User: How can a small helical protein grip a surface where hydrophobic side chains lie among charges and exposed backbone groups? The target is a Mop domain-containing protein, possibly just one domain of it, and the design is a 94-residue minibinder.

Target: MKVSARNVFEGIVGSVHSGTVNAEVGIELPSGDKLVAVITLESVKSLQLTPGKPVLALIKAPWVMLMTDASGIRLSARNCLAGKVTSVNAGAVNAEVVVTLPGGTELTAIVTNDAVAELGLAPGVAASAVIKASNIILGVPA

Starting binder: SVIARFKEKVAKYEREAGEFQAFLERLRAKGKLSKADYAELEGYEAISSSFEGFVLTLMARNPEDAPEIQRLFDKANVAHEENLAVLEEIEAQQ

Co-folded model of the target and the binder:
């Protein structure tokens, strides 16, 4: 399967917890890493999401927030994934930053060059990828 | 102080919301988006997520100031969130 250089992960639905309007969907990656997505109940029905179903999780690179020093704060974001920066590829105003999780999952973020400087992002630096559950797009393999 | 310097960054972030809004109005009038338009949009999305990541880091480093940092960010971020909603609408029409 050919995928973009952005964030496309094949996983398995681990859980579905329906609220009033939306559902929380737990996604288990082969690495052991887990993601939480929030989608509409209509989408859960149309994609037929149930535990055990293969699922694709798509996350646009500019929607991956990066932070350092995450240990002192509790976040409303459902995905706060601690890892290490493994590359920084700066362009004119933005940089592609790859954060690698302990299980080997690579997350690509596009951040401003100012953010790279302000956060001290460089290979080897500890950083957390913070992803809002509503910013994860779910699909099912065709 | 942390708050005083943060307010300077908030002011910049607010100006960037205005620039983003102006760009979106041009795209709405244009109709079909070019490859260059999508690249510029990615830059504006990166501004929003980069600033929020910085805010989270700043709050983690300055827990005494975190409530005021959060309040200032939330106020400034309304315009960016509105812009992102307009972007979603424009992209859905492509």
């Amino acid at each position: 399967m050919k995928v973009s250089a952005r964030n496309v992960f094949e996983g398995i639905v681990g859980s579905v917890h329906s609220g009033t309007v939306n559902a929380e969907v737990g996604i288990e990656l082969p690495s052991g890493d887990k993601l939480v997505a929030v989608i509409t109940l209509e989408s859960v029905k149309s994609l037929q999401l149930t535990p055990g179903k293969p699922v694709l999780a798509l996350i646009k690179a500019p929607w991956v927030m990066l932070m350092t020093d995450a240990s002192g704060i509790r976040l409303s974001a459902r995905n706060c994934l601690a890892g290490k920066v493994t590359s920084v590829n700066a362009g004119a105003v933005n940089a592609e930053v790859v954060v690698t999780l302990p299980g080997g999952t690579e997350l690509t973020a596009i951040v401003t060059n100012d953010a790279v400087a302000e956060l001290g992002l460089a290979p080897g630096v500890a950083a957390s990828a913070v992803i809002k559950a509503s910013n994860i797009i779910l699909g099912v393999p065709a | 102080s942390v708050i005083a310097r943060f307010k300077e960054k908030v002011a910049k972030y607010e100006r960037e919301a205005g620039e983003f809004q102006a760009f979106l109005e041009r795209l709405r009038a244009k109709g079909k988006l070019s490859k260059a338009d999508y690249a510029e949009l990615e830059g504006y999305e990166a501004i929003s997520s980069s600033f929020e990541g910085f805010v989270l880091t700043l709050m983690a480093r300055n827990p005494e100031d975190a409530p005021e940092i959060q309040r200032l960010f939330d106020k400034a971020n309304v315009a960016h969130e509105e812009n992102l909603a307009v972007l979603e609408e424009i992209e859905a029409q492509q």

Advisor: It has to cover the hydrophobic patches while offering partners to the polar groups it takes out of water. Every structure and binding outcome here is computed, not measured. Each step mutates the parent sequence, meaning the best binder so far.

User: The binder's E45, on helix 2, forms a salt bridge with target K60, lies against P62 and hydrogen-bonds to W63. Is predicted binding impaired by E45Q?

Advisor: No, it's preserved. Q45 keeps only the contact with target P62, so the polar links may gain little over the hydration they replace. The parent sequence stays as it is.

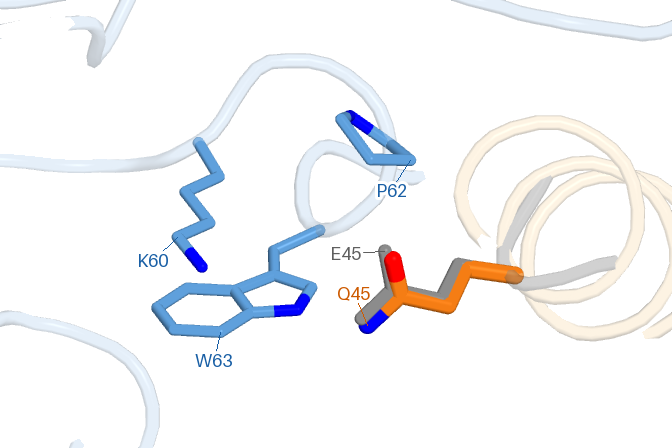
E45Q beside target K60, P62 and W63, with the old side chain gray, the new one orange and target residues blue. In every panel, a dashed line is a polar contact in that particular model; the text counts only contacts that most of the models share.

User: Binder E42 pairs with target R6 and touches P62 and I110, binder S50 hydrogen-bonds to the target's T112 backbone, and binder F54 rests on target E118. Say whether E42F with S50L and F54K hurts or helps predicted binding.

Advisor: It hurts badly, and the mutations are dropped. No reliable binding arrangement emerges, so there are no new contacts to show which is responsible.

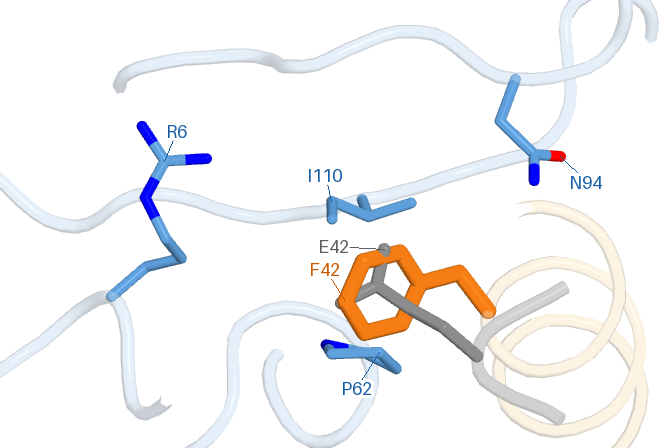
E42F with target R6, P62, N94 and I110.

User: V78, on the binder's helix 3, has no lasting target contact. Pick the right word for the V78A variant's predicted binding: stronger or weaker?

Advisor: Stronger, so V78A joins the parent sequence. A78 has no lasting target contact either, and the interface doesn't explain the gain.

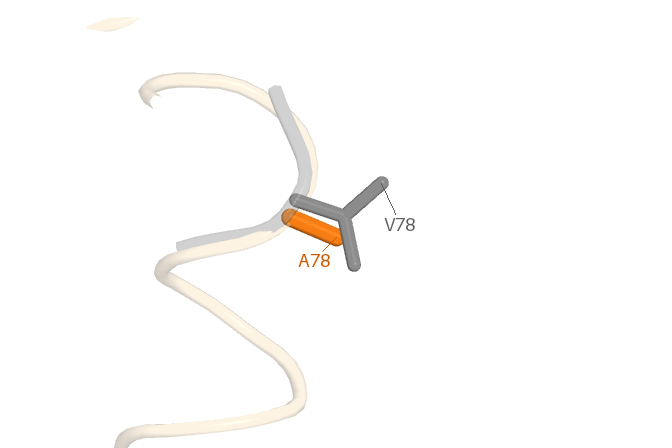
V78A, with no target residue near enough to draw.

User: Binder S50 bonds to target T112, binder E52 touches target M65 and pairs with K132, and binder L56 lies on target M67 and V130. Would you expect S50T, E52K and L56I together to loosen the hold?

Advisor: Yes, the predicted hold loosens greatly, and the parent sequence stands. The binder cannot be placed with confidence. Repulsion between the new lysine and target K132 could contribute, as could added branching beside the helix backbone, but neither is isolated.

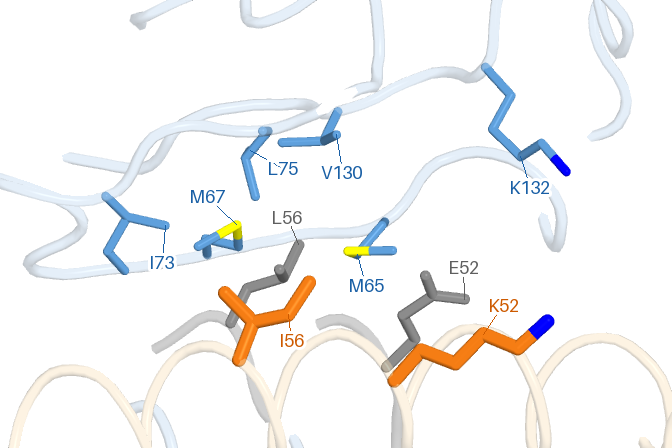
L56I and E52K with target M65, M67, I73, L75, V130 and K132.

User: Binder G43 grazes target N94, binder T57 bonds to the target's T68 backbone and touches L119, and binder A60 sits against target G72 and I73. Is the variant with G43N, T57L and A60H predicted to strengthen or weaken binding?

Advisor: It's predicted to weaken it sharply and is discarded. N43 hydrogen-bonds to target N94, L57 meets target M67, and H60 touches target I73. Binder L56 trades target M67 and V130 for M65. Binder positions 57 and 61 both lose their hydrogen bonds to target T68, which may outweigh the new one.

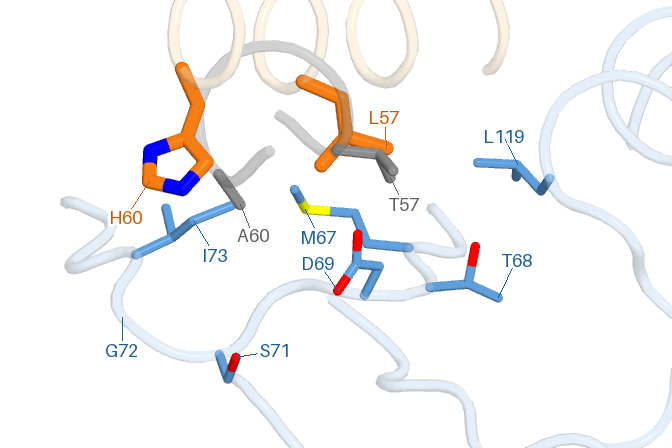
T57L and A60H with target residues including M67, T68, I73 and L119.

User: Binder E45 contacts target K60, P62 and W63, binder A46 touches target I110, and L84 on helix 3 has no steady partner. Would a variant with E45Q, A46I and L84F outcompete the parent sequence?

Advisor: Yes, plausibly: predicted binding improves, and it becomes the parent sequence. I46 spreads across target P62, N94, I110, V111 and T112, Q45 rests on target P62 and W63, and F84 makes no steady contact. Binder S50 gains target V111, though binder E42 and E81 lose their salt bridges. Fuller coverage of a largely hydrophobic patch is a likely reason, but this step can't separate the mutations.

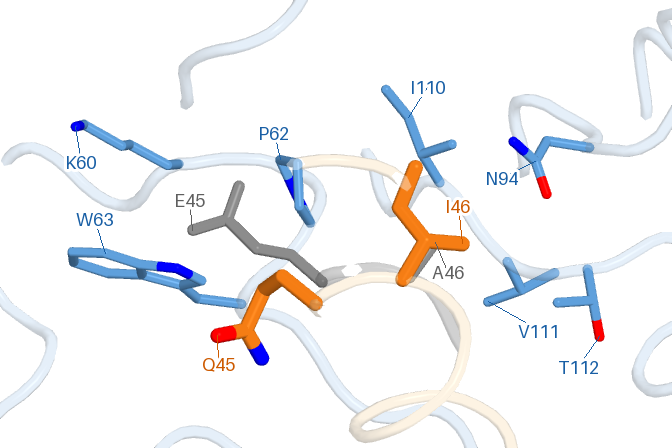
A46I and E45Q with target residues including P62, W63, N94, I110 and V111.

User: Binder I46 now covers that patch, binder I47 brushes target T112, and binder E52 meets target M65 and K132. Is predicted binding impaired by I46L with I47V and E52Q?

Advisor: Yes, severely, so none is kept. L46 loses target V111 and T112, V47 still brushes target T112, and Q52 keeps target M65 without the salt bridge. Leucine's different branching may fit the patch less well, though the other mutations could contribute.

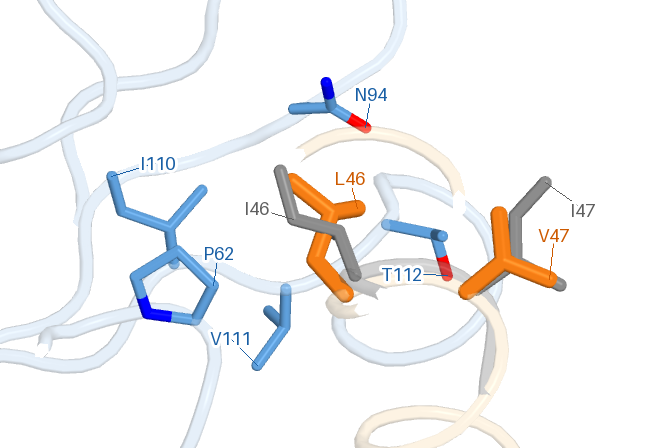
I46L and I47V with target P62, N94, I110, V111 and T112.

User: Take binder I46 alone, with its reach from target P62 across to V111 and T112. Say whether I46N hurts or helps modelled binding.

Advisor: It hurts greatly, and isoleucine stays. N46 only skims target P62, N94, I110 and T112, and binder S50 loses target V111. An amide probably pays for shedding water here without finding a hydrogen-bond partner.

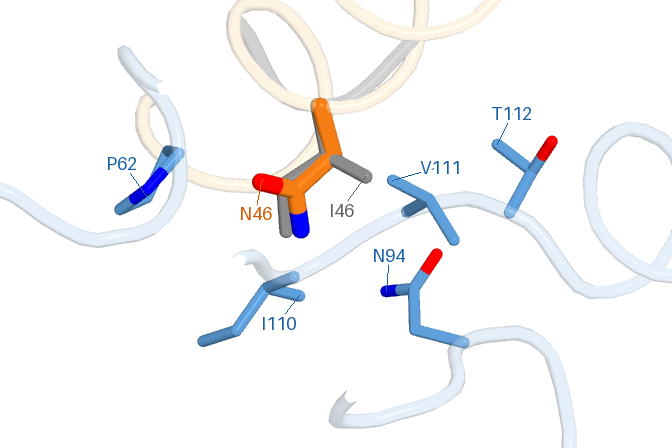
I46N with target P62, N94, I110, V111 and T112.

User: Starting from the same isoleucine on the same patch, pick the word for the I46S variant's predicted binding: stronger or weaker?

Advisor: Weaker, though by less than with asparagine, and the parent sequence is unchanged. S46 touches target I110 and hydrogen-bonds to its backbone, while binder S50 again loses target V111. That bond may partly repay the missing hydrophobic contact.

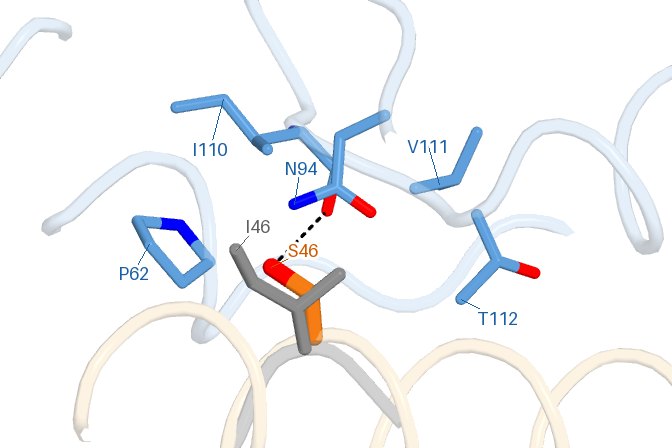
I46S with target P62, N94, I110, V111 and T112.

User: Binder K9, on helix 1, pairs with target E118. Binder L56 lies on target M67 and L75, and binder A60 on target D69, G72 and I73. Would you expect K9R, L56A and A60R together to loosen the hold?

Advisor: Yes, it's predicted to loosen, so they aren't carried forward. R9 keeps the salt bridge, A56 retains only target M67, and R60 bonds to the backbone of target D69 and S71. Binder E52 loses its bridge to target K132, and binder M59 leaves target I73. The lost packing and charge pairing may cost more than the new bonds return.

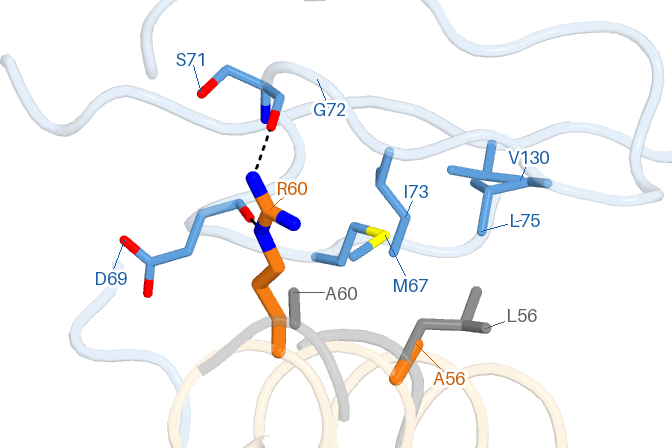
A60R and L56A with target residues including M67, D69, S71, I73 and L75.

User: Binder E52 lies against target M65 and forms a salt bridge with K132. Is E52A predicted to strengthen or weaken binding?

Advisor: Neither; predicted binding stays about the same, as does the parent sequence. A52 still touches target M65, so the salt bridge looks dispensable. That suggests losing it is not the main problem in the earlier variant containing I46L.

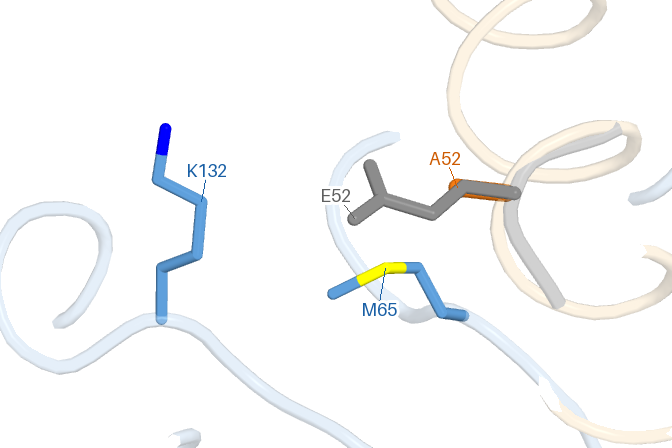
E52A with target M65 and K132.

User: Binder L56 contacts target M67 and L75. Would the L56M variant outcompete the parent sequence?

Advisor: Plausibly not; they look evenly matched in the predictions, and leucine stays. M56 additionally reaches target M65 and V130, but the cost of ordering a flexible methionine may cancel the wider contact.

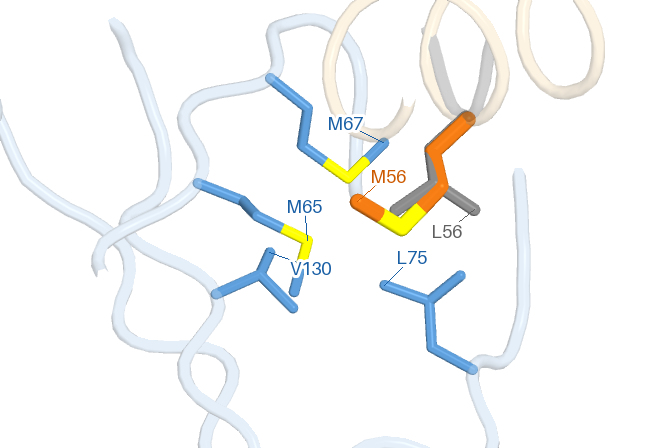
L56M with target M65, M67, L75 and V130.

User: Binder F54 rests against target E118. Is predicted binding impaired by F54R?

Advisor: Yes, impaired, so phenylalanine remains. R54 touches target A115, E118 and L119 without forming a salt bridge, while binder K9 and K12 lose theirs to target E118 and D114. Another positive charge near those lysines may disturb their pairing.

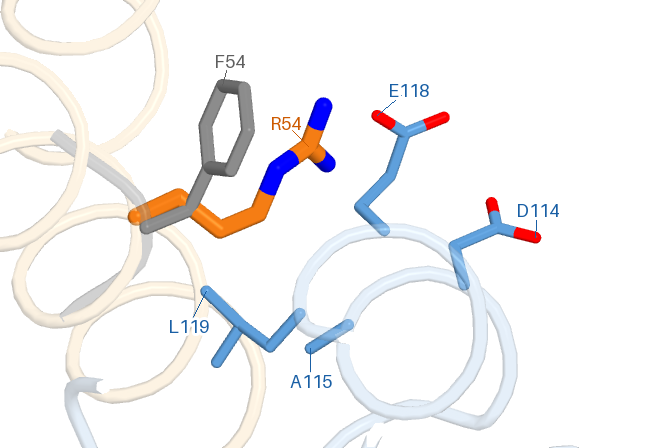
F54R with target D114, A115, E118 and L119.

User: Binder S50 nestles against target V111 and T112, hydrogen-bonding to the latter's backbone. Say whether S50V hurts or helps computed binding.

Advisor: It hurts a great deal, and serine stays. V50 touches target V111 and A115 but has no hydroxyl for the backbone bond. Binder K12, I46 and F54 also lose contacts, suggesting that a small polar residue lets the helix sit closely. The earlier variant containing S50T keeps a hydroxyl yet fares badly, so size may matter too, though its other mutations cloud the comparison.

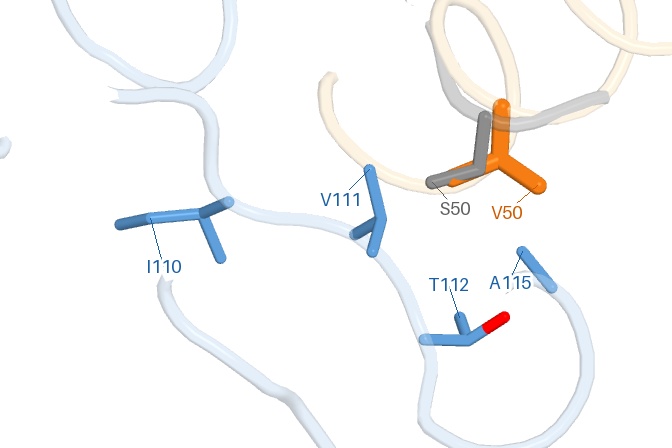
S50V with target I110, V111, T112 and A115.

User: Binder K9 pairs with target E118, binder T57 and R61 hydrogen-bond to target T68, and R61 also pairs with target D69. With K9N, T57Y and R61K together, is predicted binding stronger or weaker?

Advisor: Much weaker, and the parent sequence stands. N9 has no steady contact, Y57 lies on target T68, D69 and L119 without the backbone bond, and K61 only grazes target D69. Losing polar links at separate parts of the site probably adds up, though each mutation's share is unknown.

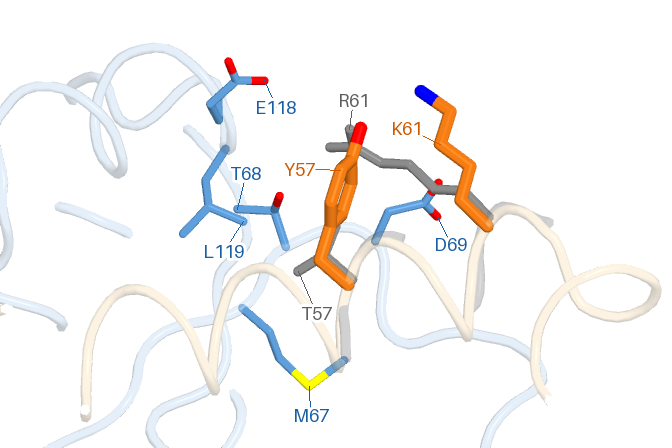
T57Y and R61K with target M67, T68, D69, E118 and L119.

User: Binder V2, on helix 1, has no steady contact, binder Q45 touches target P62 and W63, and binder I46 covers the patch around target I110. Would you expect V2I, Q45E and I46A together to loosen the hold?

Advisor: Yes, the modelled hold loosens, so they are dropped. I2 finds no steady partner, E45 regains the salt bridge to target K60, and A46 reaches only target I110 and V111. Since the earlier swap at position 45 makes little difference, the smaller residue at 46 is the likeliest cause.

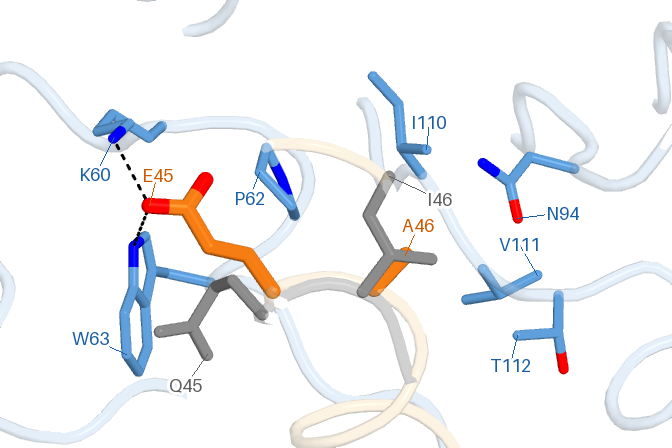
I46A and Q45E with target residues including K60, P62, I110 and V111.

User: Which design comes out best overall?

Advisor: The one carrying E45Q, A46I, V78A and L84F: SVIARFKEKVAKYEREAGEFQAFLERLRAKGKLSKADYAELEGYQIISSSFEGFVLTLMARNPEDAPEIQRLFDKANAAHEENFAVLEEIEAQQ

It is predicted to bind far better than the starting binder, and its interface is modelled with confidence.

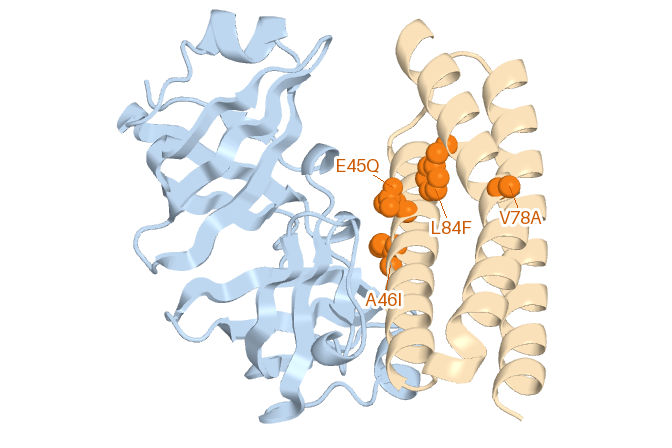
The final complex, with the target pale blue, the binder pale orange and side chains that differ from the start as orange spheres.

User: So what does this target want from a binder?

Advisor: The predictions favor an interface carried by helix 2, with isoleucine at 46 spanning the target's P62, I110 and V111 patch, and a small serine at 50 bonding to the target's T112 backbone. They favor phenylalanine over arginine at 54, beside the salt bridges from binder K9 and K12. Combined mutations suggest, less firmly, keeping binder T57 and R61 bonded to the target's T68 and D69 loop, with a small residue at 60.

Binder position 56 accepts leucine or methionine, and negative charges at 45 and 52 appear optional. Alanine at 78 is favored for reasons the contacts don't reveal. The predictions argue against small or polar residues at 46, hydrophobic replacements at 50, and assuming that extra contacts alone improve a design.